# Substitutions in a minibinder against EIIBCA-Bgl

The target was EIIBCA-Bgl from Bacillales.

Target sequence: MLSPLAGDVVKLSSISDVAFSSGSLGQGVAIEPTEGRLVAPVSGTVSALFPTHHAIGITTETGAEVLIHIGMDTVQLEGKHFKAHVAQGEFVEKGQLLIEFDLDAIIRSGRALTTPVIVTNRKQIAPSQASRVQTGEALFVINE

Starting binder sequence: QYHPSGAFIDLMEFVAREAVIESGNPKLYELVRKAIEERFQENGGRDSFSEQMKLAKEVMAAQ

Modelled complex:
């Protein structure tokens, strides 16, 4: 599974929102993005595209569900500063641009950019040891 | 009583909206929200997004 974002890799346990930090929504990492581009970490179907475009879910051919949630409380921006390039139900290839977002505008709104990247329905993942990634670098391996 | 986080509410509302869109039945919004929140309380303040999606389909099938 490739990194969907360029930025600093941080632990989910460090996130203030308990649904992410407790692991109850799934296992993974978070990224503090340095660029406002989110690309597909895996090939699959866009199984969830939130109407405000701050979060997206991709389901692989094997049924693994990857959820990427851009920032904290960013649903409250009501779609401002996000632009989706895909539609729900669309098949995407890994590396394909999915969402563009305005980092500076989100920061100016008083919201964190911390972006969980989690697998919601798998208990075994092997995260990369990297502390910083570019889009398309390995982020973690999903074990079946 | 367990209090849902902002992330949990965001995901729950998405799932409830999708149930309405898929079924064409506006009553499913509140039915799905209620079911997800009840399971969250039963599970000690835990529920995964994939489990919320499964529960929504169960609620839809019961209609």
């Amino acid at each position: 599974m490739l990194s969907p974002l360029a930025g600093d890799v941080v632990k989910l346990s460090s996130i203030s929102d308990v649904a992410f930090s407790s692991g109850s929504l799934g296992q993974g990492v978070a990224i503090e993005p340095t660029e406002g581009r989110l690309v597909a970490p895996v090939s699959g179907t866009v199984s969830a595209l939130f109407p405000t475009h701050h979060a997206i879910g991709i389901t692989t051919e094997t049924g693994a569900e990857v959820l990427i949630h851009i920032g904290m409380d960013t649903v409250q921006l009501e779609g401002k500063h996000f632009k989706a390039h895909v539609a729900q139900g669309e098949f995407v290839e890994k590396g394909q641009l999915l969402i563009e977002f305005d980092l500076d505008a989100i920061i100016r709104s008083g919201r964190a950019l911390t972006t969980p990247v989690i697998v919601t329905n798998r208990k075994q993942i092997a995260p990369s040891q990297a502390s910083r990634v570019q889009t398309g670098e390995a982020l973690f391996v999903i074990n079946e | 009583q367990y209090h849902p986080s902002g992330a949990f509410i965001d995901l729950m509302e998405f799932v409830a909206r999708e149930a309405v869109i898929e079924s064409g039945n506006p009553k499913l919004y509140e039915l799905v929200r209620k079911a997800i929140e009840e399971r969250f309380q039963e599970n000690g303040g835990r529920d995964s997004f994939s489990e919320q999606m499964k529960l929504a389909k169960e609620v839809m099938a019961a209609q």

All structures and outcomes here were computed predictions, and nothing was measured in a lab.

## Design 1: serine in place of Phe14

Serine in place of Phe14, in the binder's first helix, was predicted to be harmful. The phenylalanine had rested against the target's Ala48, Phe50 and Pro51, and with serine the binder could not be placed reliably. A small polar group probably could not cover this nonpolar patch. The starting sequence remained the template, the design on which further substitutions were made.

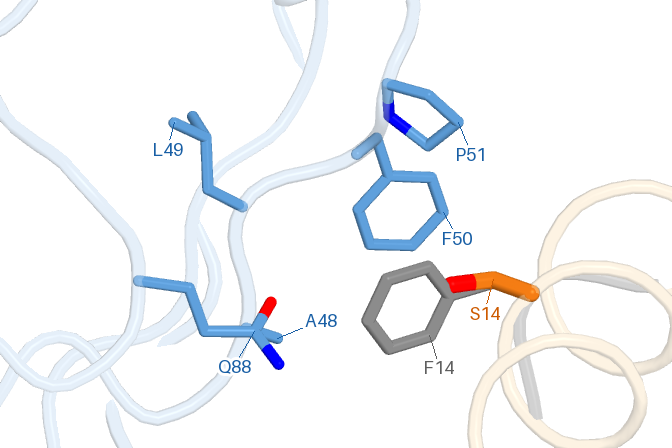
Serine (orange) in place of Phe14 (gray), overlaid on the earlier pose, with the target's Ala48, Leu49, Phe50, Pro51 and Gln88 in blue. Each close-up shows one of several predicted models, with close polar atoms joined by dashes; the discussion ignores those that don't recur across predictions.

## Design 2: isoleucine in place of Glu18

Isoleucine in place of Glu18, one turn further along the helix, gave a predicted loss and was dropped. The glutamate had formed a hydrogen bond with the target's Gln88, which a hydrocarbon side chain cannot do. That may explain the loss, although the new complex was too uncertain to inspect for contacts.

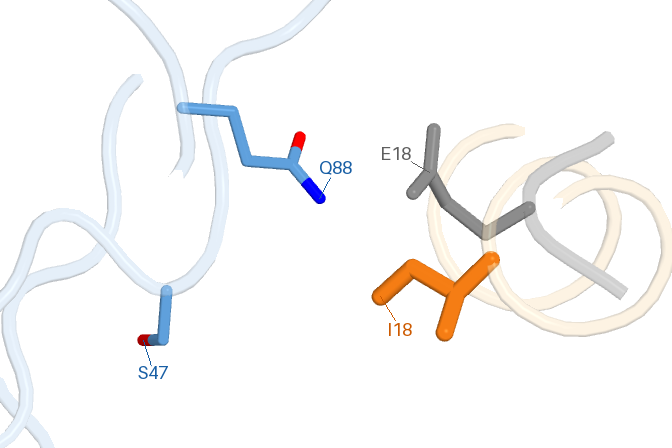
Isoleucine in place of Glu18, with the target's Ser47 and Gln88.

## Design 3: methionine in place of Arg46

Methionine in place of Arg46, in the loop before the binder's third helix, was predicted to be neutral. Arginine had lain against the target's Ser24, while methionine also reached the target's Val18 and Ala19. The broader contact brought no evident advantage, and the template kept its arginine.

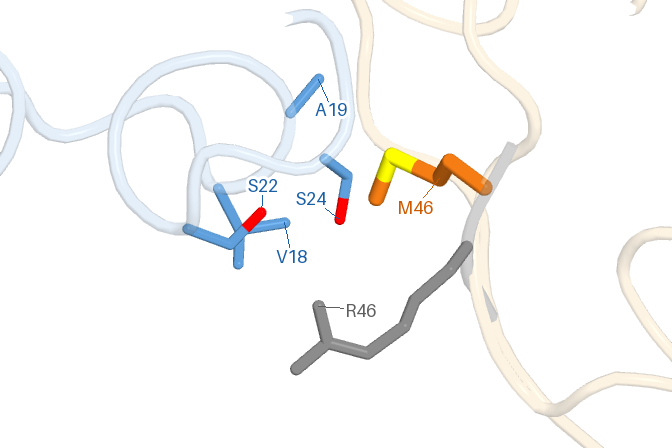
Methionine in place of Arg46, with the target's Val18, Ala19, Ser22 and Ser24.

## Design 4: leucine in place of Asp47

Leucine in place of Asp47, in the same loop, produced a large predicted gain. Both side chains only grazed the target's Ser24 and Leu25, and the new contacts appeared nearby. The binder's Phe49 now met the target's Leu67, and the binder's Ser50 formed hydrogen bonds with the target's Glu65 and Thr120. Replacing the charged aspartate may have let the loop and the start of the third helix settle more closely against the target. This design became the template.

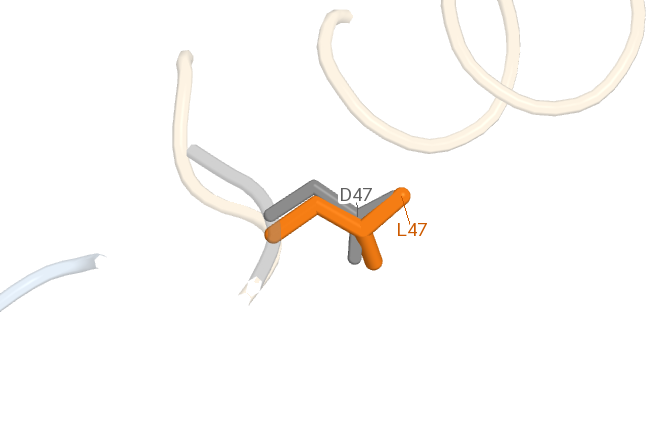
Leucine in place of Asp47, with no target residue near enough to be drawn.

## Design 5: methionine in place of Arg46

With Leu47 now beside it, methionine in place of Arg46 was predicted to be harmless, but it offered no gain and was not kept. Like arginine, it lay against the target's Ser24. The binder's Leu47 gained a backbone hydrogen bond to that serine, with no apparent benefit.

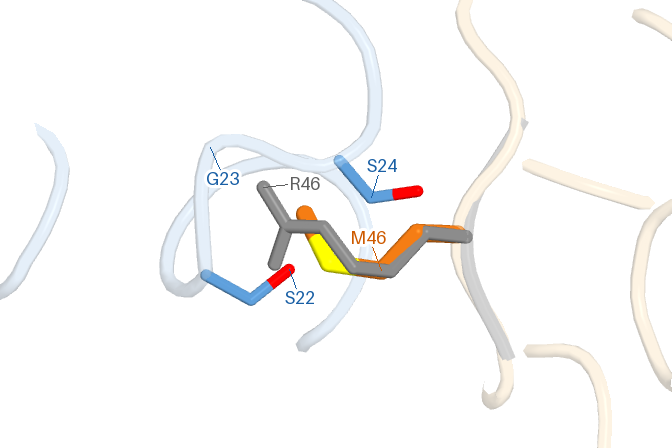
Methionine in place of Arg46, with the target's Ser22, Gly23 and Ser24.

## Design 6: alanine in place of Leu11

Predicted binding was weaker with alanine in place of Leu11 in the first helix. Leucine had nestled among the target's Leu25, Phe50 and Leu67, whereas alanine only brushed the first two. The shorter side chain probably left this hydrophobic site underfilled, and a new backbone hydrogen bond from the binder's Leu47 to the target's Ser24 did not compensate. Leucine was retained.

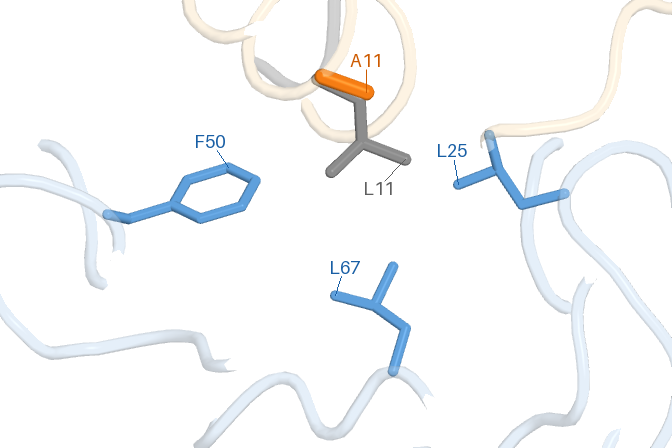
Alanine in place of Leu11, with the target's Leu25, Phe50 and Leu67.

## Design 7: valine in place of Glu18

Valine in place of Glu18 was predicted to be strongly deleterious and was discarded. No dependable bound arrangement emerged. Like isoleucine, valine cannot reproduce the glutamate's hydrogen bond to the target's Gln88. Both also branch close to the backbone, which suits helices less well, so the lost bond was not the only possible cause.

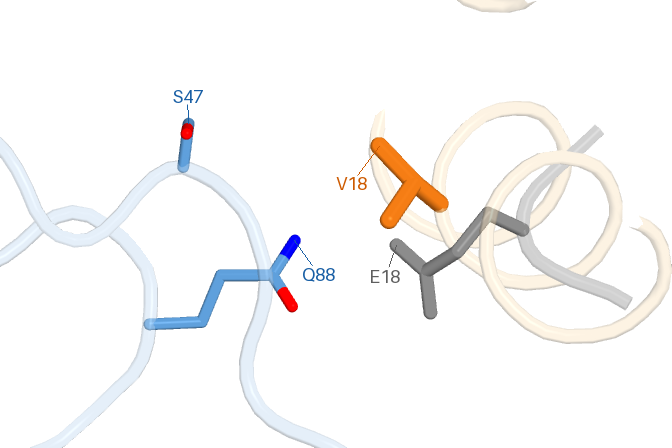
Valine in place of Glu18, with the target's Ser47 and Gln88.

## Design 8: isoleucine in place of Met60

Isoleucine in place of Met60, late in the third helix, was predicted to be helpful. Neither residue made lasting contact with the target, so the contacts did not explain the gain. The template now carried Leu47 and Ile60.

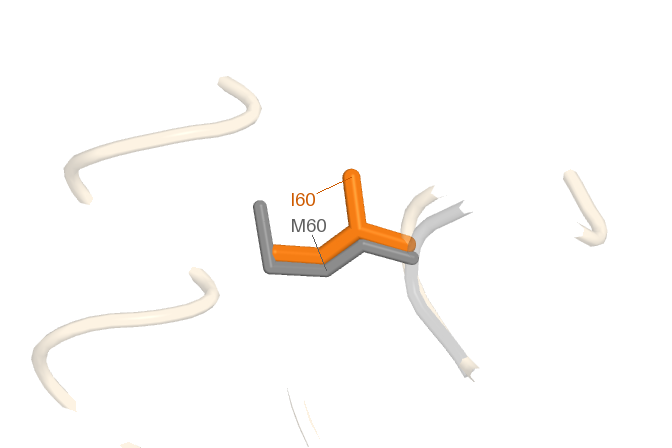
Isoleucine in place of Met60, with no target residue close enough to show.

## Design 9: alanine in place of Leu11

On the updated template, alanine in place of Leu11 again gave a predicted loss and was set aside. Packing against the target's Leu25, Phe50 and Leu67 dwindled to a light touch on the first two. The binder's Leu47 gained its backbone bond to the target's Ser24, but the binder's Ser50 lost its hydrogen bonds to the target's Glu65 and Thr120. An underfilled site under the first helix may therefore have unsettled the third.

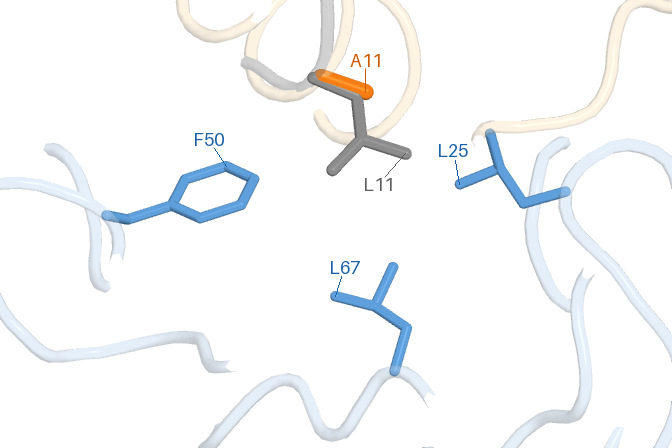
Alanine in place of Leu11, beside the target's Leu25, Phe50 and Leu67.

## Design 10: tyrosine in place of Leu11

Tyrosine in place of Leu11 was predicted to be harmful. It kept leucine's packing partners and added packing and a hydrogen bond with the target's His69. The binder's Arg46 also bonded to the backbone of the target's Ser22, and the binder's Leu47 backbone to the target's Ser24. However, the binder's Asp10 lost its hydrogen bonds to the target's His54 and His69 and its contact with the target's Val75. The larger ring may have gained its contacts at its neighbor's expense. With alanine apparently too small and tyrosine too bulky or polar, leucine stayed.

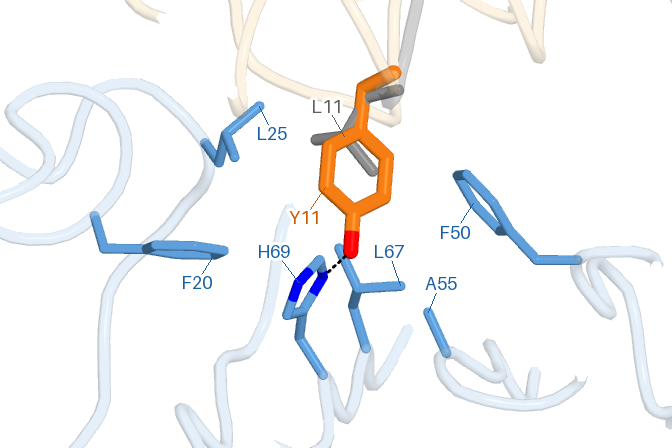
Tyrosine in place of Leu11, with the target's Phe20, Leu25, Phe50, Ala55, Leu67 and His69.

## Design 11: valine in place of Ala7

A large predicted loss came with valine in place of Ala7, early in the first helix. Alanine had touched the target's Phe20 and made a backbone hydrogen bond to the target's Asp17. Valine preserved both and added packing against the target's Asp17 and Ala19. Yet hydrogen bonds disappeared between the binder's Asp10 and the target's His69, and between the binder's Ser50 and the target's Glu65 and Thr120. The extra bulk probably shifted the binder where the two surfaces came close. The template was unchanged.

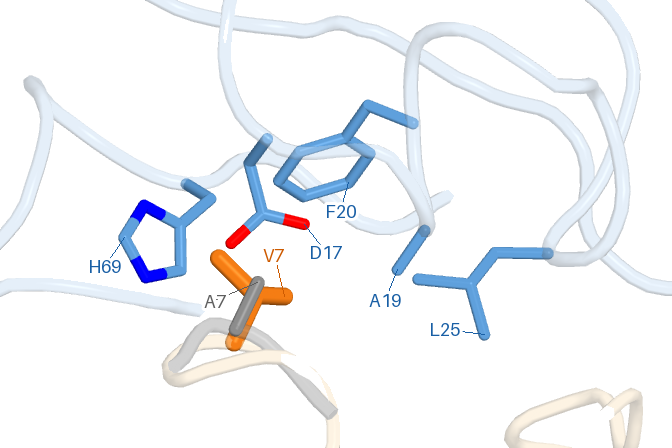
Valine in place of Ala7, with the target's Asp17, Ala19, Phe20, Leu25 and His69.

## Design 12: tyrosine in place of Arg46

Tyrosine in place of Arg46 weakened predicted binding and was not adopted. Both residues lay against the target's Ser24, so the contacts offered no explanation. Since methionine had been tolerated, this loop position may prefer a flexible chain to a rigid ring.

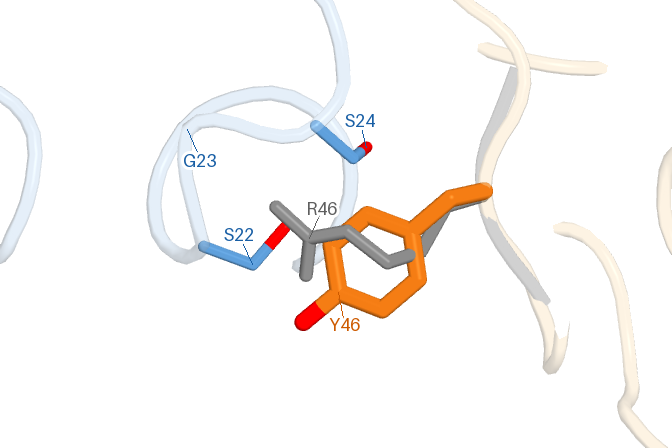
Tyrosine in place of Arg46, with the target's Ser22, Gly23 and Ser24.

## Design 13: leucine in place of Phe14

Leucine in place of Phe14 was predicted to be very harmful, and the binder's position on the target became uncertain. Because leucine is hydrophobic too, that property alone seemed insufficient for the target's Ala48, Phe50 and Pro51. Together with the serine result, this suggested a need for the reach and flat face of the aromatic ring, which the template retained.

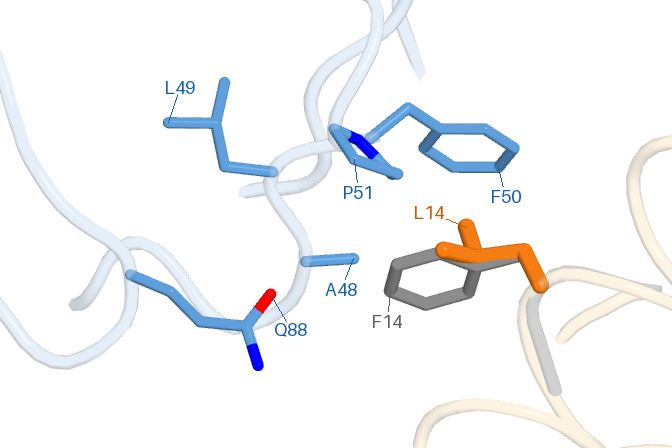
Leucine in place of Phe14, overlaid on the earlier pose, with the target's Ala48, Leu49, Phe50, Pro51 and Gln88.

## Design 14: methionine in place of Gln52

Methionine in place of Gln52, in the third helix, was predicted to be beneficial. Either residue only skimmed the target's Leu25. Elsewhere, the binder's Phe14 gained contact with the target's Leu49, and the binder's Leu47 formed a backbone hydrogen bond to the target's Ser24. A nonpolar residue at the edge of the hydrophobic patch may have helped the binder seat itself. The backbone bond was unlikely to be the whole reason, having also appeared in neutral and deleterious designs. Met52 joined Leu47 and Ile60 in the template.

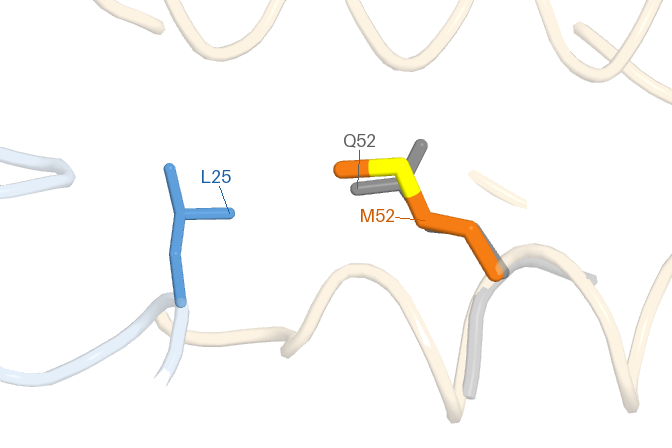
Methionine in place of Gln52, with the target's Leu25.

## Design 15: aspartate in place of Asn25

Predicted binding was essentially unchanged with aspartate in place of Asn25. This binder loop position had no persistent contact with the target before or after, which probably explains why the added charge mattered little. The substitution was not carried forward.

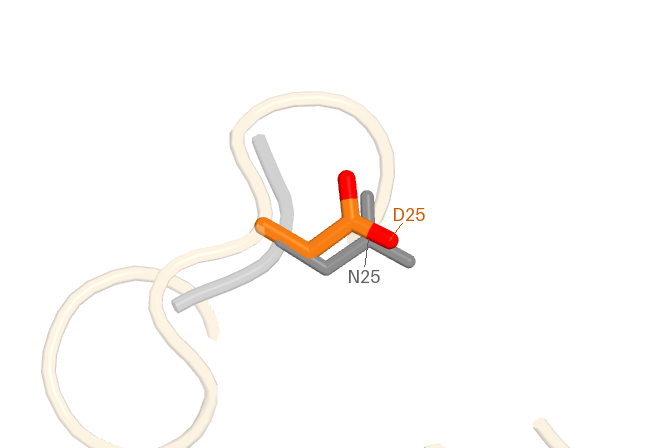
Aspartate in place of Asn25, with no target residue within drawing range.

## Design 16: isoleucine in place of Ala7

Isoleucine in place of Ala7 was predicted to be strongly deleterious. It kept the backbone bond to the target's Asp17 and extended its packing from the target's Phe20 to Asp17 and His69. Meanwhile, the binder's Leu47 lost its backbone bond to the target's Ser24, and the binder's Ser48 and Ser50 lost their bonds to the backbone of the target's Thr120. As with valine, local contact grew while distant bonds vanished, suggesting that a larger, branched side chain acted as a wedge. Alanine stayed.

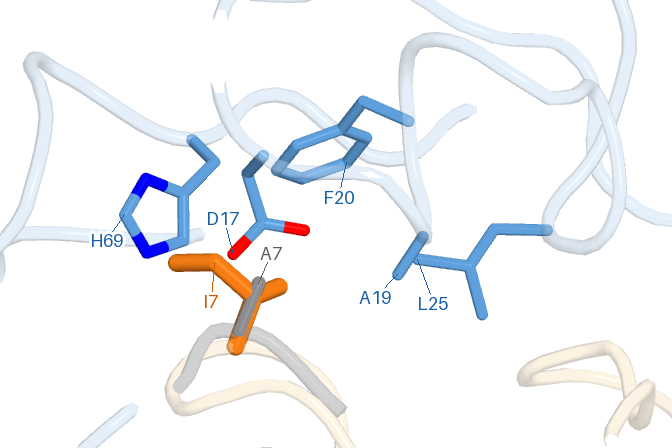
Isoleucine in place of Ala7, with the target's Asp17, Ala19, Phe20, Leu25 and His69.

## Design 17: tyrosine in place of Phe49

Tyrosine in place of Phe49, at the start of the third helix, brought a predicted loss and was dropped. Phenylalanine had contacted the target's Ala48, Phe50, Leu67 and Thr120, of which tyrosine kept only Thr120. The binder's Leu47, Ser48 and Ser50 lost hydrogen bonds to the target's Ser24, Thr120 and Glu65, respectively, although the binder's Asp10 gained contact with the target's Phe50. The added hydroxyl probably fitted poorly in this mostly nonpolar site.

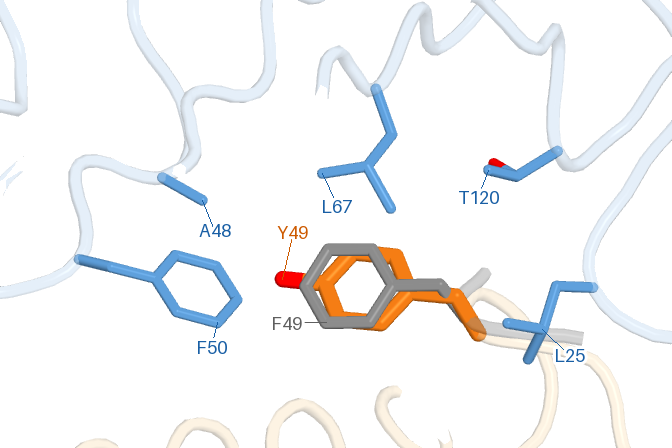
Tyrosine in place of Phe49, with the target's Leu25, Ala48, Phe50, Leu67 and Thr120.

## Design 18: leucine in place of Phe49

With leucine in place of Phe49, predicted binding was much weaker. Of the ring's partners, only the target's Leu67 remained. Hydrogen bonds were also lost from the binder's Leu47 to the target's Ser24, and from the binder's Ser48 and Ser50 to the target's Thr120 backbone. Taken with the tyrosine result, this suggested that an unmodified phenyl ring both filled the site and positioned its neighbors. The template kept phenylalanine.

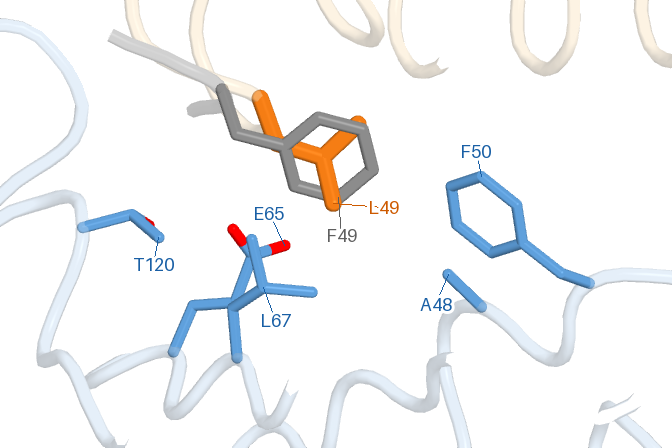
Leucine in place of Phe49, with the target's Ala48, Phe50, Glu65, Leu67 and Thr120.

## Design 19: proline in place of Asp10

Proline in place of Asp10 caused a large predicted loss and was discarded. In this template the aspartate had rested against the target's Val75, while the proline design yielded no trustworthy complex. Proline lacks the backbone amide hydrogen that helices rely on, so it may have distorted the helix carrying the binder's Ala7, Leu11 and Phe14. That effect could not be separated from the removal of the aspartate.

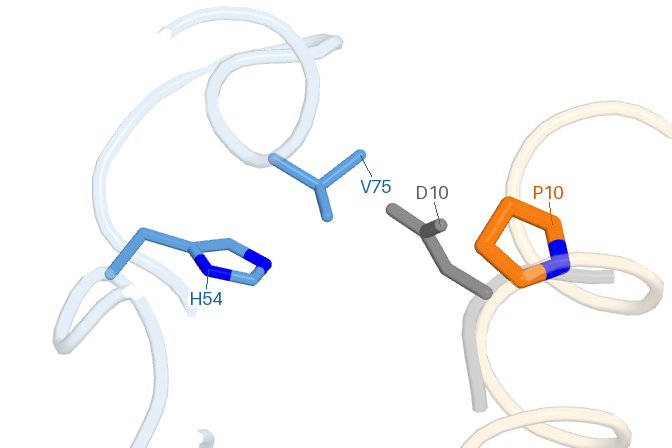
Proline in place of Asp10, overlaid on the earlier pose, with the target's His54 and Val75.

## The final template

Design 14 was the best overall, combining leucine in place of Asp47, methionine in place of Gln52 and isoleucine in place of Met60. Its predicted binding was much stronger than that of the starting binder, and its interface was modelled with confidence.

Final binder sequence: QYHPSGAFIDLMEFVAREAVIESGNPKLYELVRKAIEERFQENGGRLSFSEMMKLAKEVIAAQ

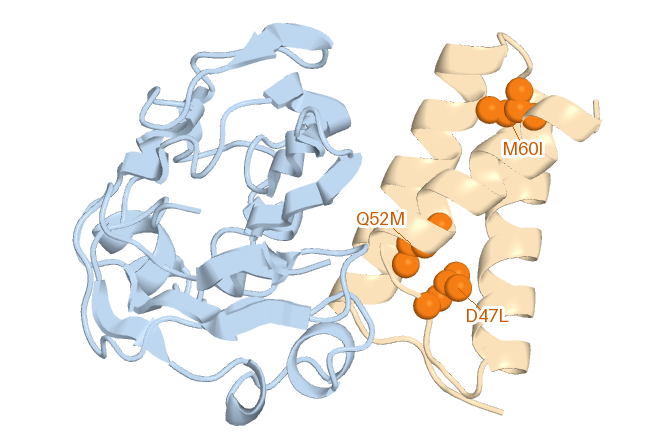
The final complex, with the target in pale blue, the binder in pale orange and the side chains that differ from the start as orange spheres.

## What the predictions favored against this target

The predictions favored a closely fitted hydrophobic core around the target's Phe50, supplied by the binder's Leu11, Phe14 and Phe49. Position 11 did best with a medium-sized aliphatic chain, and positions 14 and 49 with phenyl rings. Binder position 7, against the target's Phe20, did best as a small alanine.

Around that core, the favored design made hydrogen bonds from its Ser5 and Ala7 backbone to the target's Asp17, from its Glu18 to the target's Gln88, and from its residues 47, 48 and 50 to a target patch comprising Ser24, Glu65 and Thr120. The binder's serines were never substituted, so their importance was inferred from contacts alone. The gains came from nonpolar residues at binder positions 47, 52 and 60, whose side chains touched the target lightly or not steadily at all.

In the binder, the predictions argued against larger branched residues at 7, proline at 10, alanine or tyrosine at 11, serine or leucine at 14, branched hydrocarbons at 18, tyrosine at 46, and tyrosine or leucine at 49. Extra contact at one position was not favored when it came with lost hydrogen bonds elsewhere in the interface.